The starting design is an antibody Fv, modelled against a bacterial thioredoxin-like fold domain-containing protein. All structures and binding outcomes here come from computation, not measurement.

The target sequence: MLNIKILGSGCANCKRLEALARKVVGELGLEAEFEKVTDMNEIMKWPILSTPGLVVNGKVVSYGRIPSEAEIAGWLKSAS

The starting design: VH: QVQLVQSGAEVKKPGASVKVSCKASGYTFTRAAIHWVRQAPGQGLEWMGRIAIALDITKYAPRLQDRVTMTRDTSTSTVYMELSSLRSEDTAVYYCARAYTIPTSKSTPFDYWGQGTTVTVSS VL: DVVMTQSPLSLPVTLGQPASISCKSSQSLQLSTGHNFLNWFQQRPGQSPRRLIYKASNRASGVPDRFSGSGSGTDFTLKISRVEAEDVGVYYCMQNVQLPRTFGQGTRLEIK

A model of the two together, with the target as the first chain:
Amino acid sequence: MLNIKILGSGCANCKRLEALARKVVGELGLEAEFEKVTDMNEIMKWPILSTPGLVVNGKVVSYGRIPSEAEIAGWLKSAS
Amino acid sequence: QVQLVQSGAEVKKPGASVKVSCKASGYTFTRAAIHWVRQAPGQGLEWMGRIAIALDITKYAPRLQDRVTMTRDTSTSTVYMELSSLRSEDTAVYYCARAYTIPTSKSTPFDYWGQGTTVTVSS
Amino acid sequence: DVVMTQSPLSLPVTLGQPASISCKSSQSLQLSTGHNFLNWFQQRPGQSPRRLIYKASNRASGVPDRFSGSGSGTDFTLKISRVEAEDVGVYYCMQNVQLPRTFGQGTRLEIK
């Protein structure tokens, strides 16, 4: 099972990132568990300069932007 | 309604190969993974592997990975499991099971199972 | 690999009485979300397995409310409040935290 974390305080871009990642997971038929990390103290433990952050199986794959569906699909495929 | 319909029973000799089919209907085939699970007579369940359909992403049980291959045909909504170099201990009922992922919710592991395919390996 | 251990392996029960099956895992099945990725399956004689419980305590669609699951971390229980004749079969726990998926040995429920 993939573990996917969305790092961010629940801003509009954080919600967009979560929705996009869930869409890609569903389109690829992957088994995943999503966690929203909204506590700033927990977020700051990750090596990101800005939110939103995307973490796949403990690895930060993106931060500070909304990646493309193709980028997300590539990261999820590599982690599967 | 979701269905997984498997191919019929097979009798094989040691050293042969078997290819079992699992035809899916009633859902979006590419939004799923198909897992294969086998059960030897009077024994428990053993996971064999999984194919995530959309991008053909396979993972096999380490004990079987040199003998098992899983493929799919999206035009017929069918998954295939092939087991080579058959031994008497491969005698079992082989099941396919669906893990389906809904875009806005969680995956639903093994919510539907095929009817099973009996494979008998005998001298 | 996550080792799953069920007890008892054989469970004779009188009709209308409760039944309880234990499943223990060699590793925690609880993720940081607090969810526990433990499933229960029922296999009636001559049939394919059927999912009863997912995420430790959620009944699957169409499963009678006499079935309930509980537990967290490494220790899980399936309960049947009043055993019926149709409940005869083998019950399996399964973890879906990681691949390979692993099952308990099974618990055979019989009417005595």

Residues are numbered sequentially along each chain. VH sits against the end of a target helix and the loop that follows, from Val25 to Glu31, and reaches across to target Lys77 and Ser80. VL meets the adjoining strand, gathering several side chains around target Glu33.

Should VH Pro103 to Tyr with VH Thr104 to Tyr be considered a gain-of-binding candidate? No, it is predicted to lose binding. Both original CDR-H3 residues only graze target Arg22. VH Tyr104 now rests against that arginine, but VH Tyr103 finds no lasting partner, and VH Thr101 loses touch with target Val25.

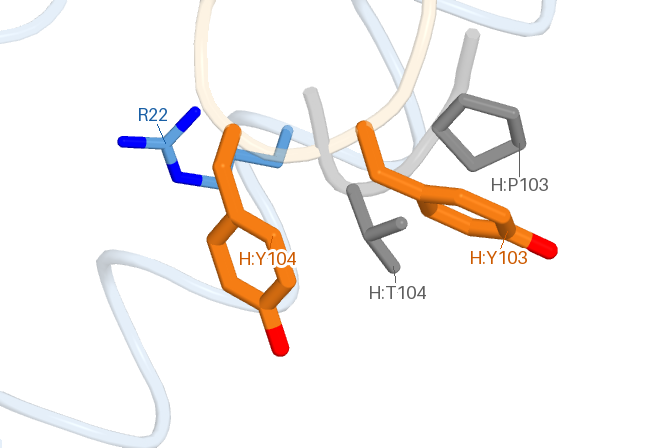
VH Pro103 to Tyr and Thr104 to Tyr near target Arg22, with old side chains in gray overlaid on the new pose, new ones in orange and the target in blue. These views use one predicted model apiece and draw its polar contacts as dashes; some don't hold up in repeat predictions, and the text doesn't count them.

Is VH Ala32 to Lys an improvement or a regression? A large predicted regression. This CDR-H1 alanine just brushes target Gly29, and with lysine the complex cannot be placed reliably. There may be no room for a long, charged side chain.

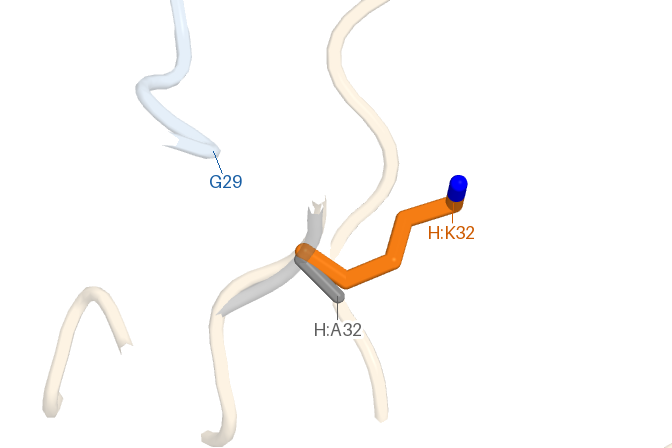
VH Ala32 to Lys beside target Gly29.

Where does VL Ser32 to Asn with VL Phe37 to Ser belong: stronger, weaker or unchanged? Much weaker, by prediction. In the baseline, the serine hydrogen-bonds to target Lys5 and Glu35, while the phenylalanine lies against target Met1 and Glu33. The candidate has no dependable binding geometry. Removing the ring could leave a gap, though either CDR-L1 edit might be responsible.

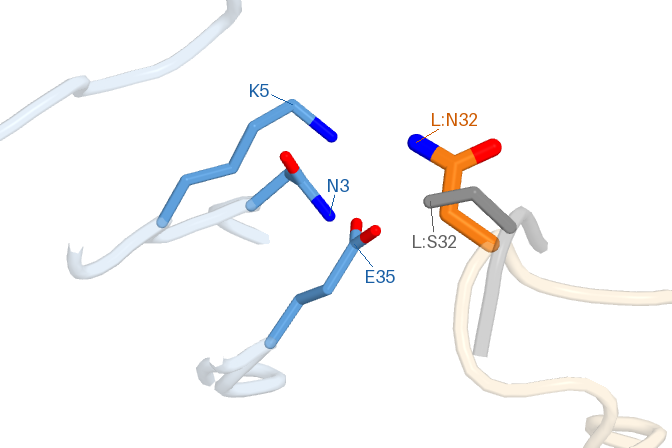
VL Ser32 to Asn with target Asn3, Lys5 and Glu35.

How does VL Phe37 to Arg change affinity? It is expected to lower it. Arginine keeps the contact with target Met1 and forms a salt bridge to target Glu33, while VH Thr101 gains contact with target Leu30. The charge pair looks attractive, but apparently cannot replace the flat aromatic surface.

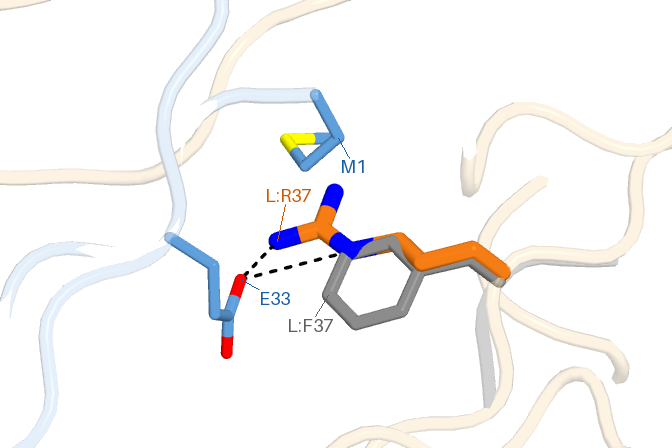
VL Phe37 to Arg with target Met1 and Glu33.

Does VL Asn96 to Asp strengthen binding? No, predicted binding stays about the same, and the edit is not kept. Both side chains only skim target Met1 from CDR-L3, so the added charge seems to have little to act on.

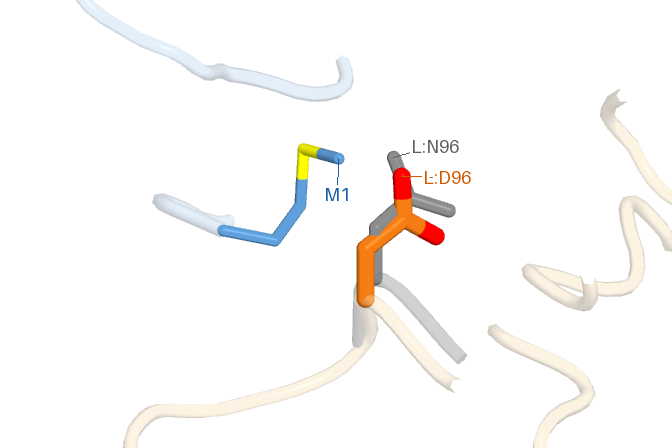
VL Asn96 to Asp near target Met1.

Does VH Leu55 to Asn with VH Ser107 to His count as a gain in binding? No, the computed loss is large. Leucine in CDR-H2 nestles against target Leu28 and Lys77, whereas polar asparagine retains only the lysine. Histidine touches target Glu31, as serine did. Contacts with target Val25, Glu27 and Ser80 also disappear. Lost hydrophobic packing is a plausible cause, but the bulkier histidine may contribute.

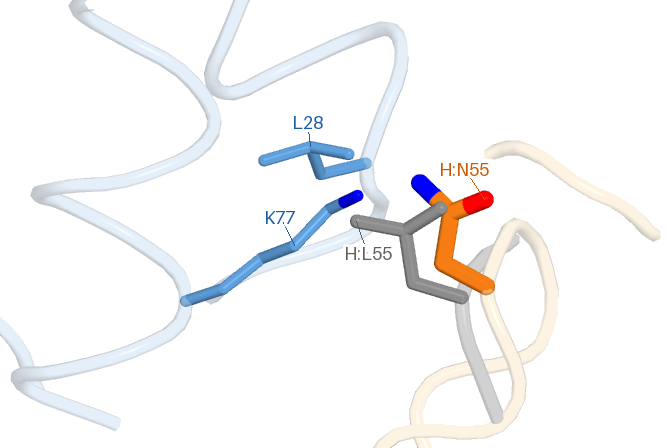
VH Leu55 to Asn with target Leu28 and Lys77.

Is VH Ala54 to Pro a step forward or back from the baseline? A step back in predicted binding. Alanine touches target Leu28, and proline adds target Glu27 and Gly29. However, VH Arg31 lets go of target Gly26 and Glu27, and VH Leu55 leaves target Lys77. The rigid ring may win its contacts by displacing its neighbors.

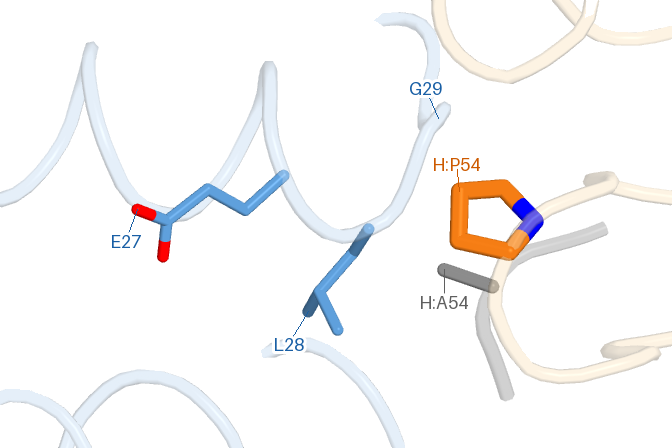
VH Ala54 to Pro with target Glu27, Leu28 and Gly29.

Does VH Arg31 to His make a stronger binder, a weaker one, or no change? Essentially no change is predicted, so arginine stays. Histidine covers the same target residues, Gly26 and Glu27, although VH Leu55 slips off target Lys77. Arginine's positive charge appears dispensable here, even beside a glutamate.

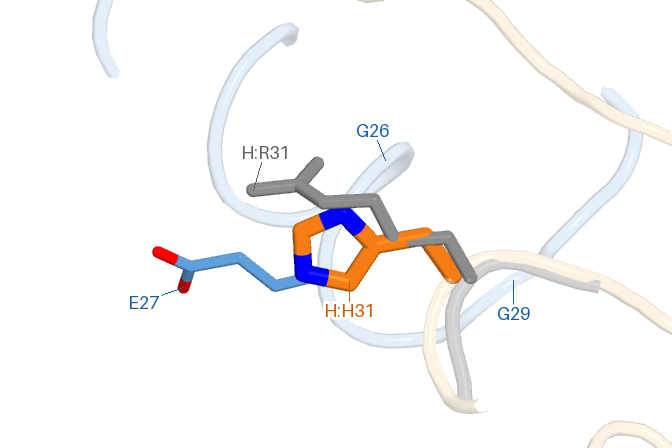
VH Arg31 to His with target Gly26, Glu27 and Gly29.

What do VH His35 to Ile and VH Ser105 to Asp together do to affinity? They are predicted to lower it sharply. The histidine hydrogen-bonds to target Glu31, while the serine has no consistent contact, and the edited Fv yields no trustworthy pose. Isoleucine cannot make that bond, and aspartate adds negative charge against an acidic site, so either could hurt.

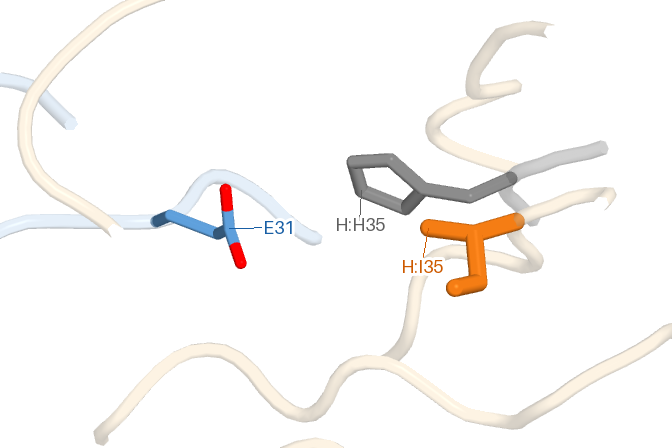
VH His35 to Ile beside target Glu31.

Does VH Ala32 to His tighten binding? No, modelled binding becomes far weaker. Alanine's light touch on target Gly29 again gives way to an uncertain complex. Since lysine and histidine differ chemically but both exceed alanine in size, crowding is the simplest inference.

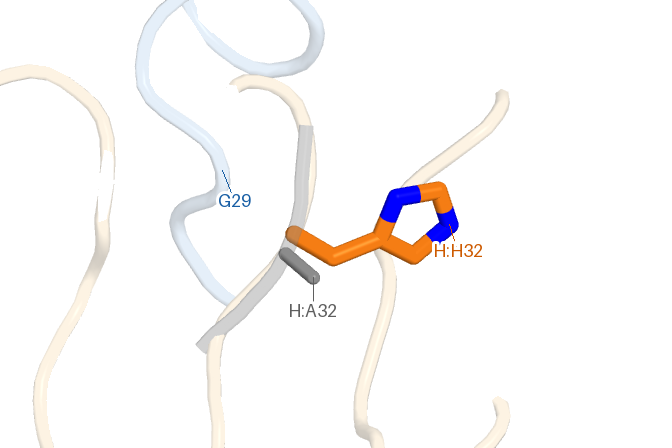
VH Ala32 to His beside target Gly29.

Is VH Lys106 to Thr a gain-of-binding edit? Yes, it is predicted to gain binding, and this candidate becomes the baseline. Both residues make only glancing contact with target Glu33, and VH Thr101 loses target Val25, so the contacts do not explain the gain.

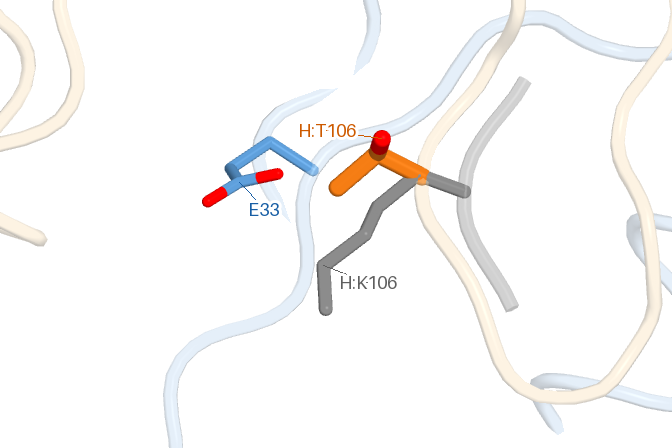
VH Lys106 to Thr near target Glu33.

Does VL Thr33 to His with VL Arg101 to Asn improve on this baseline or fall behind it? Neither: it is computed to perform on par, and is set aside. Histidine preserves threonine's hydrogen bond to target Glu33 and its packing against target Glu33 and Glu35. Asparagine gives up the salt bridge to target Glu31, and VL His35 loses its bond to target Glu33. Those links may matter little, or their loss may be offset.

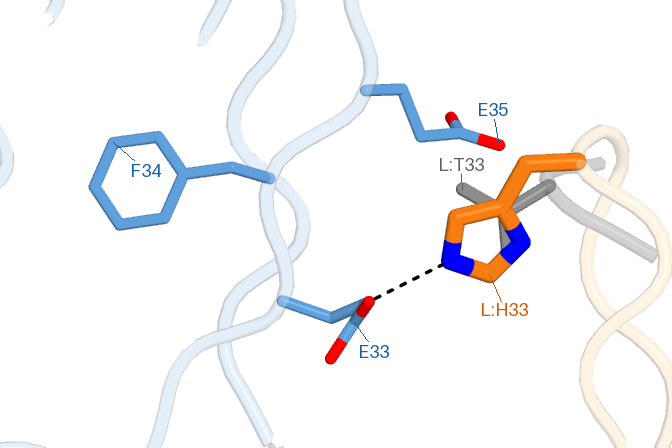
VL Thr33 to His with target Glu33, Phe34 and Glu35.

Which bin fits VH Ile102 to Thr with VH Thr104 to Tyr: stronger, weaker or no change? A stronger predicted binder, and both edits join the baseline. Neither position held a steady contact just before these edits. Now threonine grazes target Gly26 and tyrosine lies against target Arg22, a natural partner for an aromatic ring. VH Pro103 also meets that arginine, and VH Thr101 picks up target Val25 and Gly29. The same tyrosine appeared in a losing candidate that replaced VH Pro103, so its surroundings probably matter, and neither edit earns sole credit.

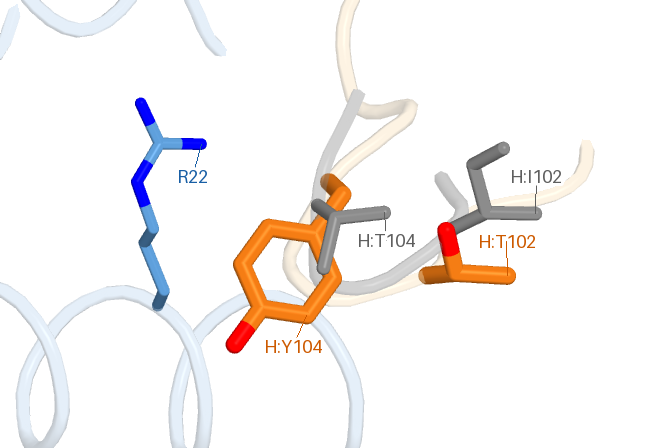
VH Thr104 to Tyr and Ile102 to Thr with target Arg22.

How does VL Thr33 to Val affect affinity? The prediction is a drop. Valine has threonine's shape without its hydroxyl, and loses both the hydrogen bond to target Glu33 and the packing against target Glu33 and Glu35. VH Thr106, which in this baseline touches target Val25 and hydrogen-bonds to target Ala32, loses those links too. New contacts from VL Ser32 and VH Ser107 evidently do not compensate. With histidine tolerated earlier, VL position 33 seems to want a hydrogen-bonding group.

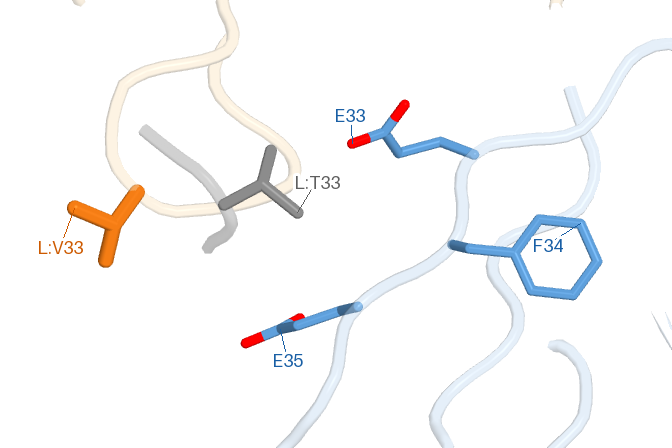
VL Thr33 to Val with target Glu33, Phe34 and Glu35.

Do VH Ala52 to Ile and VH Thr106 to Pro strengthen binding? Yes, predicted binding improves, and both are kept. Alanine only brushed target Gly29 and Leu30, whereas the larger isoleucine settles against that leucine. Proline keeps the backbone-to-backbone hydrogen bond and packing with target Ala32. It gives up threonine's side-chain bond there and the contact with target Val25, but reaches target Phe34. Elsewhere, VH Thr101 gains target Leu30, VH Ser107 gains target Met1, and VH Arg31 loses target Gly26. Better hydrophobic fit at either edited position could explain the result.

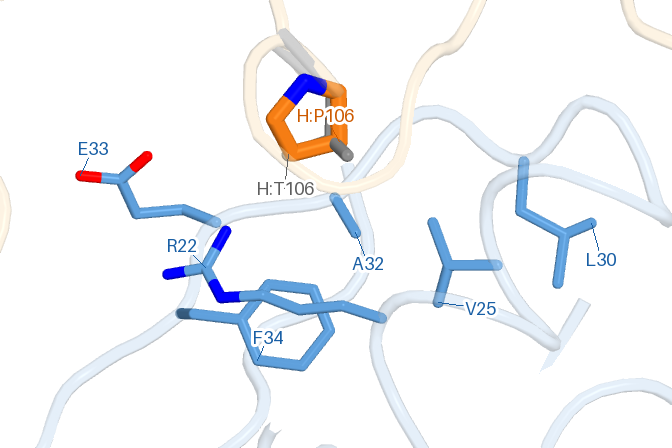
VH Thr106 to Pro with target Arg22, Val25, Leu30, Ala32, Glu33 and Phe34.

The best design overall carries VH Ala52 to Ile, Ile102 to Thr, Thr104 to Tyr and Lys106 to Pro, with VL unchanged. Its interface is modelled with confidence, and it is predicted to bind far better than the start.

Its sequence: VH: QVQLVQSGAEVKKPGASVKVSCKASGYTFTRAAIHWVRQAPGQGLEWMGRIIIALDITKYAPRLQDRVTMTRDTSTSTVYMELSSLRSEDTAVYYCARAYTTPYSPSTPFDYWGQGTTVTVSS VL: DVVMTQSPLSLPVTLGQPASISCKSSQSLQLSTGHNFLNWFQQRPGQSPRRLIYKASNRASGVPDRFSGSGSGTDFTLKISRVEAEDVGVYYCMQNVQLPRTFGQGTRLEIK

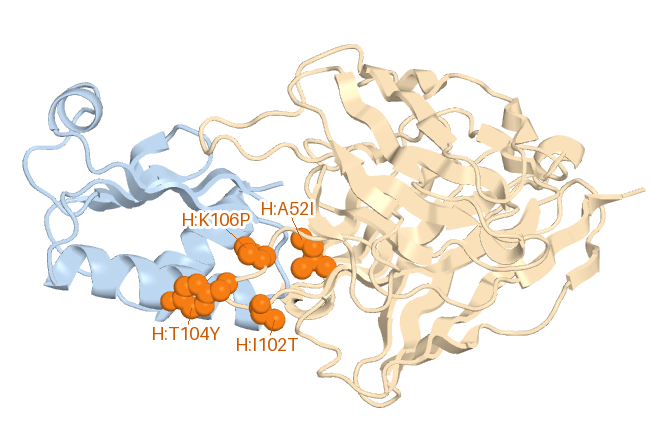
The whole final complex, with the target in pale blue, the binder in pale orange and side chains that differ from the start as orange spheres.

For this target, the predictions favor hydrophobic packing around the helix end and loop, with hydrogen bonds to the strand's glutamates. VH Ile52 and Leu55 supply nonpolar surfaces for target Leu30 and Leu28. In CDR-H3, VH Pro103 and Tyr104 meet target Arg22, while VH Thr101 and Pro106 hold the target backbone at Leu30 and Ala32. The glutamates suit hydrogen-bonding side chains at VH position 35 and VL positions 32 and 33, alongside an aromatic ring at VL position 37. Several of these preferences rest on paired edits and remain tentative.

The predictions argue against bulk at VH position 32, proline at VH position 54, a nonpolar residue at VL position 33, and trading VL Phe37 for a salt bridge. A new contact is best judged by what happens to the rest of the interface when it forms.